Nanobody design against a RelE/ParE family toxin

The target is a type II toxin-antitoxin system toxin of the RelE/ParE family from Candidatus Aeolococcaceae, possibly a single domain of that protein.

Target sequence: MRLLWSERALVDLGRAAEWSISQAEAVVNAMTWMAETGFSLGRHVAGAEDLYWPAPPLGVFYRVESETMHVLRVIDVRRRREPW

Starting nanobody (VHH): EVQLVESGGGLVQPGGSLRLSCAASGFTISNANIAWFRQAPGKEREGVSGIYRAFGDTYYADSVKGRFTISSDNAKNTVYLQMNSLRPEDTAVYYCARQDLRRFSFNLRRPDFYWGKGTLVTVSS

The predicted pose of the binder on its target:
């Protein structure tokens, strides 16, 4: 399965790496494992196609369409820097 | 040197069982994310079963749930795939793979797995 990162997700990941390289690496490794194996670790967000994978203190929103896994956001659940 | 060597493949009748082994060297399996993949002739390689260490969880493709079991023996540094109730559609080359844990980089390229040589499983009358 292809793994694609949105522009916003890449910015999110870069911001996370500024304070914790190891947390950013954990996200990257989990998403690549999911894409290669086809095993999705996240759970569906209620009422949505989006999937959420908790990687405290981060959370990953992604979507799977056909043969592609799209990473949408990598949020910091401890710090609410943005409304979303 | 990192190596993964699969073994235990062979010819088996439908309904039979086989146990595949993945002997690892150059790293410790208890710290690694490991998965079994298979590739049938003319088809794309697919994930069969895996271990993701962060959660201690095991995973299975829907087509093998209830029939296949992944396990490990840390003392032997070996991962196993027990395959029961085998079907002709399980015929494939089976690969063991370790996820190569990437250091952080904005260059998020594939591949992130180190692959074994494969072992052939044939399910036929």
């Amino acid at each position: 399965m292809r793994l694609l990162w949105s522009e916003r997700a890449l910015v999110d990941l870069g911001r996370a790496a500024e304070w914790s390289i190891s947390q950013a690496e954990a996200v990257v490794n989990a998403m690549t494992w999911m894409a290669e194996t086809g095993f999705s670790l996240g759970r569906h967000v209620a009422g949505a196609e989006d999937l959420y994978w908790p990687a405290p203190p981060l959370g990953v929103f992604y979507r799977v369409e056909s043969e592609t896994m799209h990473v949408l956001r990598v949020i910091d659940v401890r710090r609410r820097r943005e409304p979303w | 040197e990192v190596q993964l060597v699969e073994s235990g493949g062979g010819l088996v009748q439908p309904g039979g069982s086989l146990r595949l082994s993945c002997a690892a060297s150059g790293f410790t399996i208890s710290n690694a994310n490991i998965a079994w993949f298979r590739q049938a002739p003319g088809k794309e390689r697919e994930g069969v079963s895996g271990i993701y260490r962060a959660f201690g969880d095991t995973y299975y493709a829907d087509s093998v749930k209830g029939r296949f079991t992944i396990s490990s023996d840390n003392a032997k540094n070996t991962v196993y795939l027990q395959m029961n109730s085998l079907r002709p559609e399980d015929t494939a080359v089976y690969y063991c793979a370790r996820q190569d844990l990437r250091r952080f980089s904005f260059n998020l390229r594939r591949p992130d797995f180190y692959w074994g040589k494969g072992t052939l499983v044939t399910v036929s009358s």

The site is mainly a helical face of the target, including E25, V28, N29, A30, T32, W33, E36 and T37, together with loop residues F39 and L41 and strand residue W53. Numbering is sequential along each chain and follows no antibody scheme. All substitutions are in the binder. The structures and changes in binding described here are computed, not measured.

Step 1. Y59N replaces a CDR2 tyrosine that rests against target W33, F39 and L41. The variant is predicted to bind the target more tightly than the starting design. N59 keeps only the F39 contact, while binder N33 and A35 now pack against target W33. A side chain smaller than tyrosine may let the binder settle more comfortably on this patch. Y59N is carried forward.

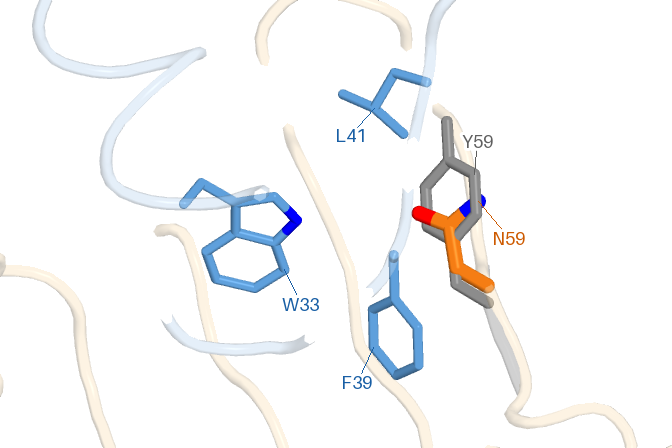
Y59N beside target W33, F39 and L41, with the old side chain in gray, the new one in orange and target residues in blue. Only one of the repeated predictions is pictured each time, with dashes for its possible hydrogen bonds; a bond that most other predictions lack is treated as absent in the text.

Step 2. I34V and A35L alter CDR1, Y52S alters CDR2 and F106W alters CDR3. I34 grazes target W33 and A35 packs against it. Y52 hydrogen-bonds to the backbone of target A30 and lies against A30, W33 and L41, while F106 contacts target L13 and V28. The model suggests that these changes leave affinity far lower than before. No reliable complex emerges. Losing the Y52 ring and crowding position 35 are both plausible causes, and the set is dropped.

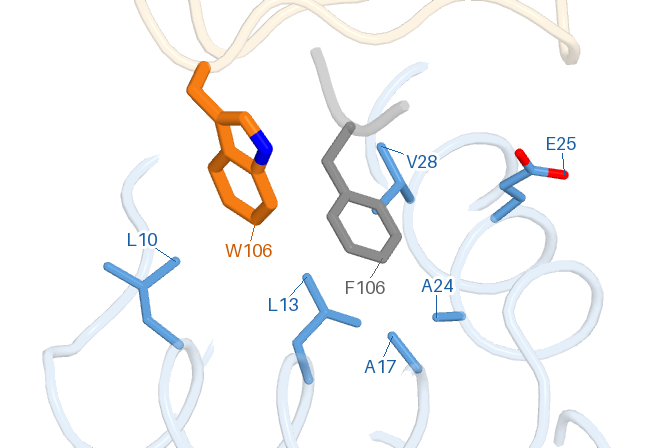
F106W laid onto the earlier design's pose, near target L13, A17, A24 and V28.

Step 3. D57S and N59Y in CDR2 accompany R102L and P111I in CDR3. N59 contacts target F39, R102 brushes target E25 and N29, and the other two have no steady partner. Per the model, binding moves downward relative to the best design so far. Y59 reaches target F39 and L41, and L102 packs on V28 and forms a backbone hydrogen bond to N29. Given step 1, the returning tyrosine is a likely contributor. None of the changes is kept.

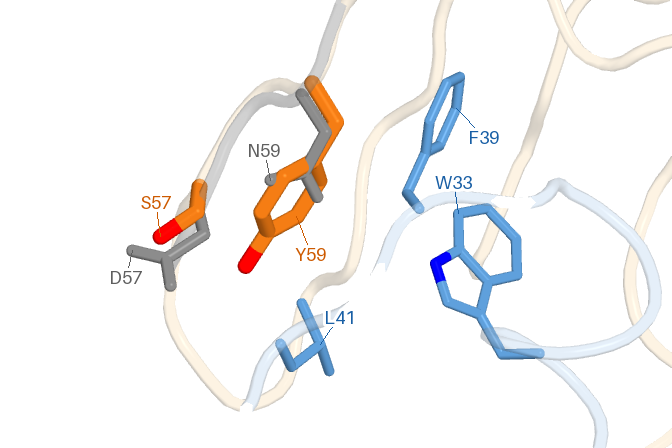
N59Y and D57S, with target W33, F39 and L41.

Step 4. Q99S, L108V, P111T and F113R all fall in CDR3. Q99 hydrogen-bonds to the backbone of target N29 and lies against W33. F113 contacts target W33 and E36, L108 just reaches target W5, and P111 has no stable contact. The variant shows much poorer predicted binding, and its placement is uncertain. Serine is probably too short to replace Q99, and arginine may cover the tryptophan less well than F113. The set is discarded.

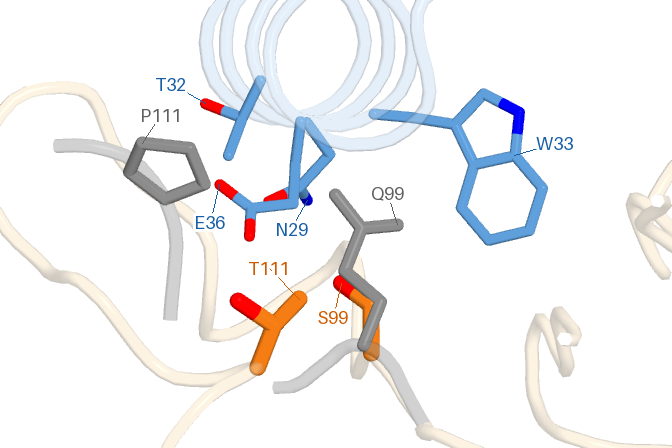
Q99S and P111T laid onto the earlier design's pose, with target N29, T32, W33 and E36.

Step 5. R102L, R103S and R110G remove three CDR3 arginines. R102 lightly touches target E25 and N29, R103 grazes E25, and R110 has no lasting partner. The modelled complex binds less tightly than the best design so far. L102 again meets target V28 and N29, S103 stays marginally in touch with E25, and G110 brushes T32. These contacts do not explain the decline, though losing so much positive charge near target glutamates might. The variant is set aside.

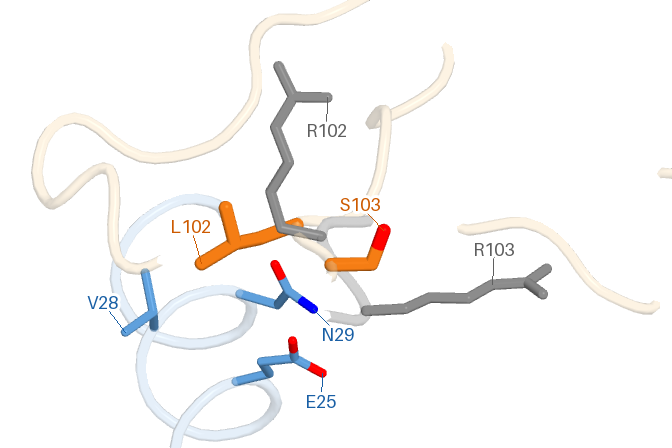
R102L and R103S, with target E25, V28 and N29.

Step 6. D112A removes a CDR3 carboxylate that only skims target T32. The model suggests that this leaves affinity lower than before. A112 makes no steady contact, but losing so faint a touch hardly accounts for the result. The aspartate may help shape this version of the loop, and it stays.

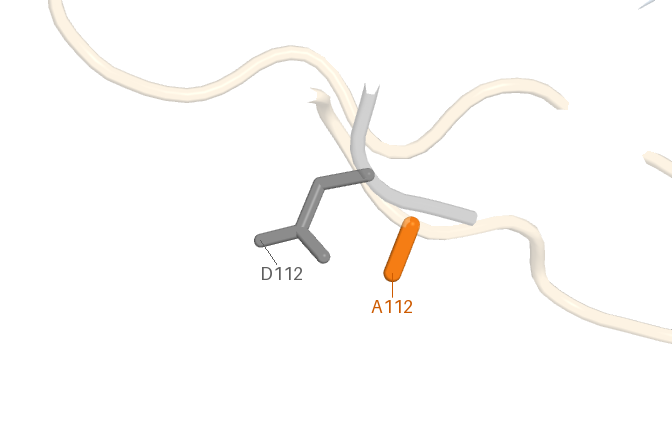
D112A, with no target residue close enough to be drawn.

Step 7. N59Y is combined with F104V, F106D and N107A in CDR3. N59 rests on target F39, the F104 backbone hydrogen-bonds to target E25, F106 contacts target L13 and V28, and N107 has no regular partner. Per the model, binding goes down. Y59 covers target W33, F39 and L41, and V104 packs on L13, A24 and E25 without the hydrogen bond. D106 loses contact, while A107 meets target V28 and makes a backbone hydrogen bond to W5. The tyrosine is again a suspect, though the CDR3 rearrangement could also matter. Nothing is retained.

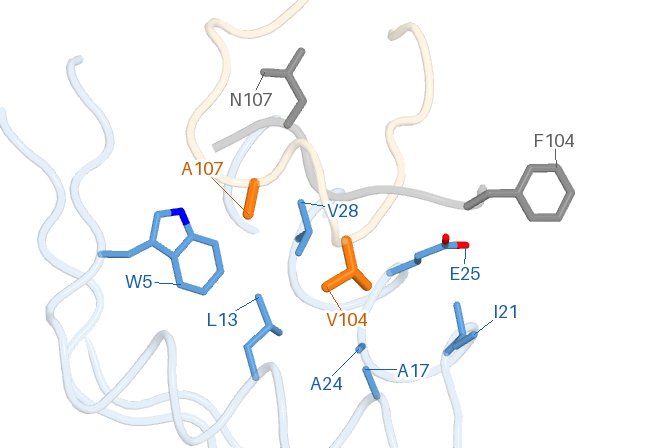
F104V and N107A, with the old binder laid onto the new pose, near target W5, L13, A24, E25 and V28.

Step 8. Y52L and F55Y in CDR2 come with L108F and P111T in CDR3. Y52 holds the backbone of target A30 and packs on A30, W33 and L41. F55 lies against target W53, L108 grazes target W5, and P111 makes no steady contact. The variant shows poorer predicted binding. L52 keeps target A30 and W33 but loses L41 and the hydrogen bond. Y55 adds target A26, A30 and A55, F108 packs on L4 and W5, T111 meets T32, and binder R110 forms a salt bridge with target E36. These gains may fail to offset the loss of Y52, and the set is dropped.

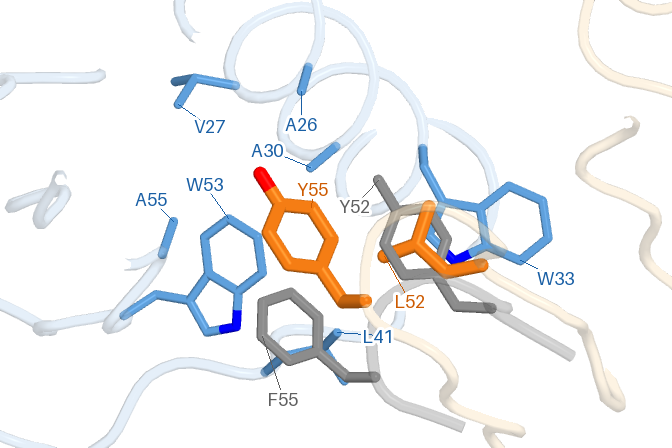
Y52L and F55Y, with target A26, A30, W33, L41 and W53.

Step 9. I51T and Y52G in CDR2 are paired with D100G in CDR3. I51 brushes target W33, D100 brushes target N29, and Y52 has its hydrogen bond and packing around target A30, W33 and L41. The complex is predicted to bind far less tightly than the best design so far, with no dependable arrangement. Glycine supplies neither ring nor hydroxyl at 52, and two new glycines may also loosen the loops. The changes are not kept.

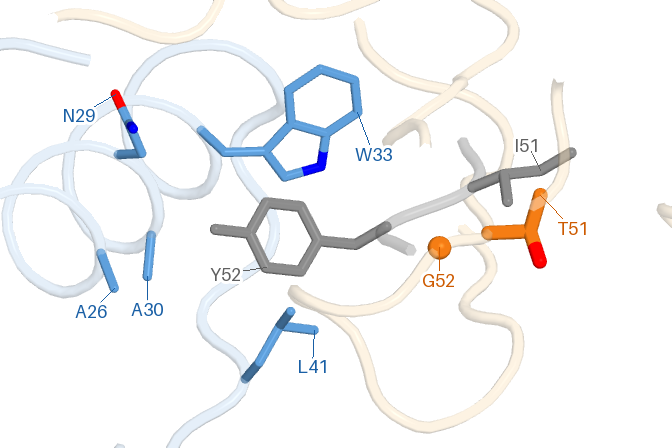
Y52G and I51T, with target N29, A30, W33 and L41.

Step 10. F104L changes a CDR3 residue whose backbone hydrogen-bonds to target E25. The model suggests that affinity stays about where it was. L104 packs against target A24, E25 and V28, without that hydrogen bond. An aromatic ring appears unnecessary here. The step 1 design remains the best so far.

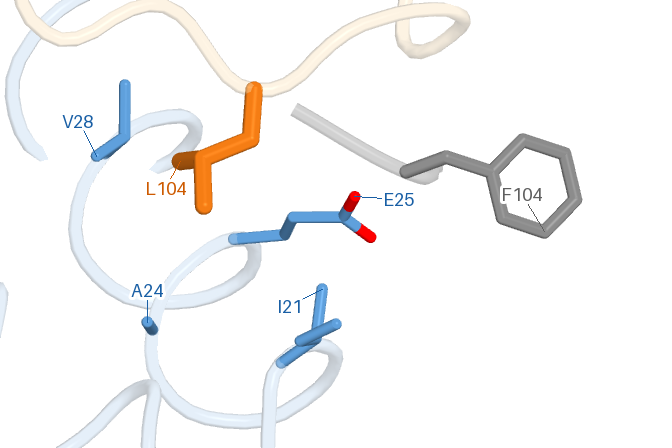
F104L, with the old binder laid onto the new pose, near target I21, A24, E25 and V28.

Step 11. N59Y joins P111Y, D112G and F113L in CDR3. N59 contacts target F39, P111 has no steady partner, D112 skims target T32, and F113 sits against target W33 and E36. Per the model, binding moves sharply downward, and the binder cannot be placed reliably. As in step 4, losing the F113 ring may matter, but the return of Y59 and the changes beside F113 could also contribute. The set is discarded.

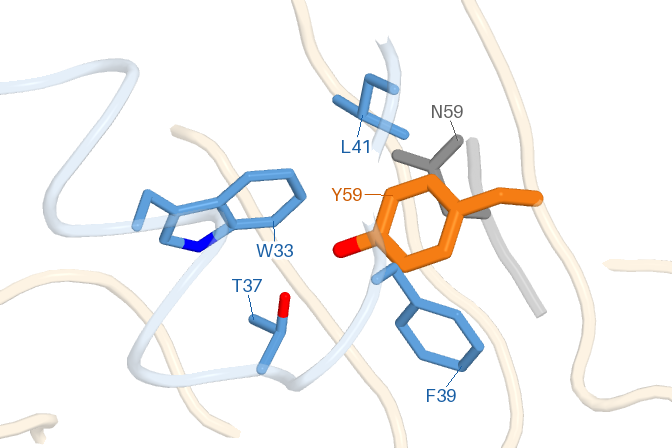
N59Y, with target W33, T37, F39 and L41.

Step 12. D100R, R102L, R110G and D112A redistribute charge across CDR3. D100 grazes target N29, R102 grazes E25 and N29, D112 grazes T32, and R110 has no stable contact. The variant shows better predicted binding. L102 packs on target V28 and makes a backbone hydrogen bond to N29. R100 and A112 touch the target only lightly, and G110 has no steady contact. Three of these substitutions appeared in steps 5 and 6, so context evidently matters. Removing both aspartates and adding R100 may offset the lost arginines against this glutamate-bearing face. All four are carried forward.

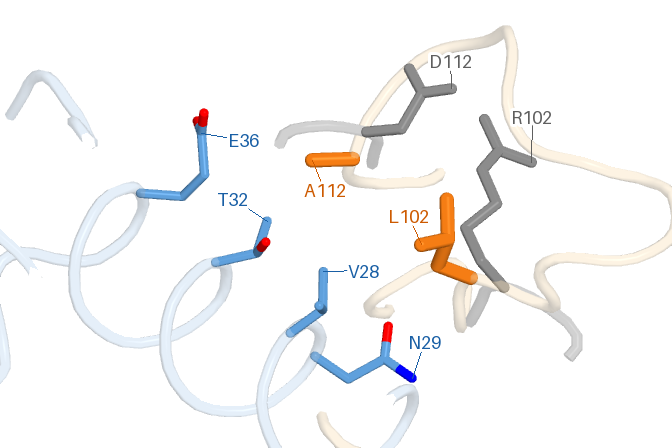
R102L and D112A, with target V28, N29, T32 and E36.

Step 13. A35V enlarges a CDR1 alanine that packs against target W33. The complex is predicted to bind far less tightly than the best design so far, and no trustworthy binding mode is found. This lone substitution suggests there is little room for a branched side chain, either beside the tryptophan or within the nanobody itself. That also fits the A35L variant of step 2. Alanine stays.

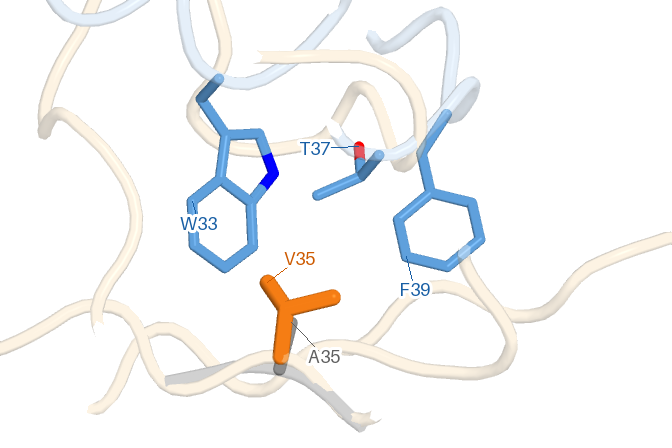
A35V laid onto the earlier design's pose, with target W33, T37 and F39.

Step 14. R103S, F104L and F106D change the middle of CDR3. R103 brushes target E25. F104 packs on target I21, A24 and E25 and makes a backbone hydrogen bond to E25, while F106 now has no steady contact. The model suggests that these substitutions leave affinity higher than before. S103 hydrogen-bonds to target E25, L104 retains I21, E25 and the backbone bond, and D106 stays off the target. Binder L108 gains packing on target V28. A short hydroxyl side chain may suit E25 in this version of the loop, although it formed no such bond in step 5. All three are kept.

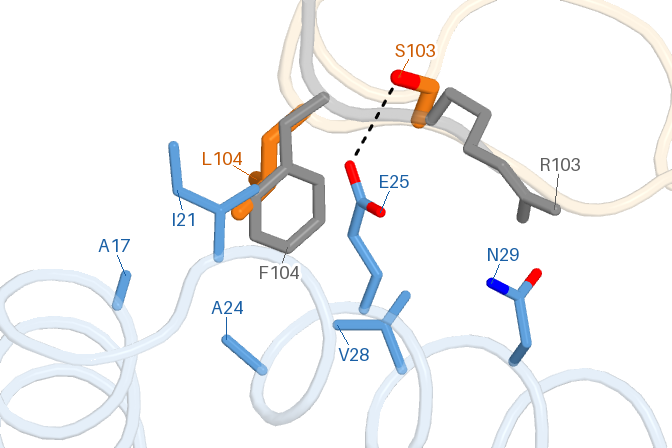
F104L and R103S, with target I21, A24, E25, V28 and N29.

Step 15. F55D in CDR2 accompanies R100Q, L102R and L104F in CDR3. F55 lies against target W53, R100 grazes target N29, and the L102 backbone bonds to N29. L104 contacts target I21 and makes its backbone bond to E25. Per the model, binding falls steeply, leaving the complex poorly defined. A carboxylate replacing the ring against W53 is a plausible cause, though the CDR3 changes cannot be cleared. None is retained.

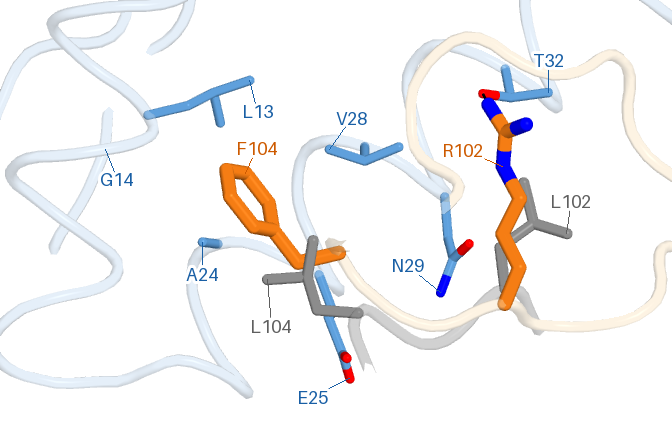
L104F and L102R, with target A24, E25, V28, N29 and T32.

Step 16. I29V, N59I and S105L change one residue in each CDR. I29 has no steady partner, N59 contacts target F39, and S105 skims target E25. The variant shows better predicted binding. I59 packs on target W33, F39 and L41, L105 brushes I21 and E25, and V29 stays off the target. Binder G47 gains a backbone-to-backbone hydrogen bond with target T37, F55 reaches L41 and A61 meets F39, while binder N33 and A35 lose their packing on W33. Isoleucine may cover this hydrophobic patch without the bulk of tyrosine, though its effect is not isolated. All three are carried forward.

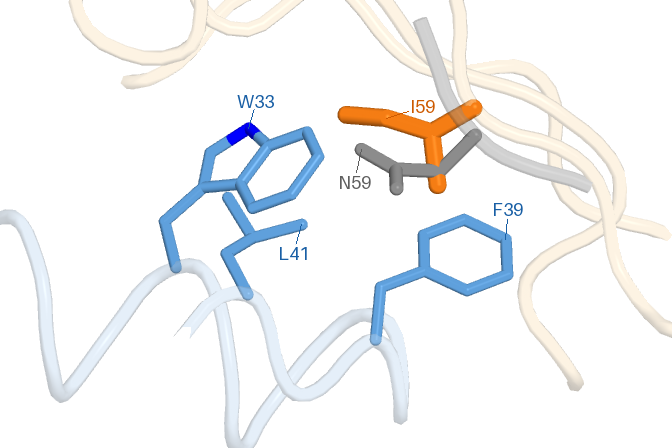
N59I, with target W33, F39 and L41.

The step 16 design is the best overall, with a confidently modelled interface and far better predicted binding than the start. It carries I29V, Y59I, D100R, R102L, R103S, F104L, S105L, F106D, R110G and D112A.

Final sequence: EVQLVESGGGLVQPGGSLRLSCAASGFTVSNANIAWFRQAPGKEREGVSGIYRAFGDTIYADSVKGRFTISSDNAKNTVYLQMNSLRPEDTAVYYCARQRLLSLLDNLRGPAFYWGKGTLVTVSS

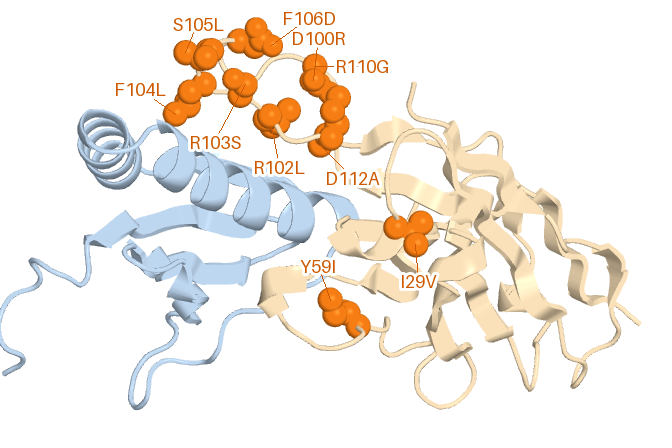
The whole final complex, with the target in pale blue, the binder in pale orange and side chains that differ from the start as orange spheres.

The predictions favor a binder that covers the target's hydrophobic W33, F39, L41 and W53 surface with aromatic residues at 52, 55 and 113 and a side chain smaller than tyrosine at 59, isoleucine in the best design. Tyrosine at 52 and glutamine at 99 also supply hydrogen bonds to the backbone of target A30 and N29. Along the helix, the favored CDR3 places leucines at 101, 102, 104 and 108 against target N29, T32, I21 and V28, respectively, with S103 bonding to E25. Framework F37, G47 and A61 complete the interface around target E36, T37 and F39.

The predictions argue against enlarging A35 or restoring Y59. Every variant that replaces Y52, Q99 or F113, or puts an acid at 55, also fares worse in the model, though always alongside other changes. Charge substitutions in CDR3 are best judged as a set, and extra contacts alone do not signal better predicted binding.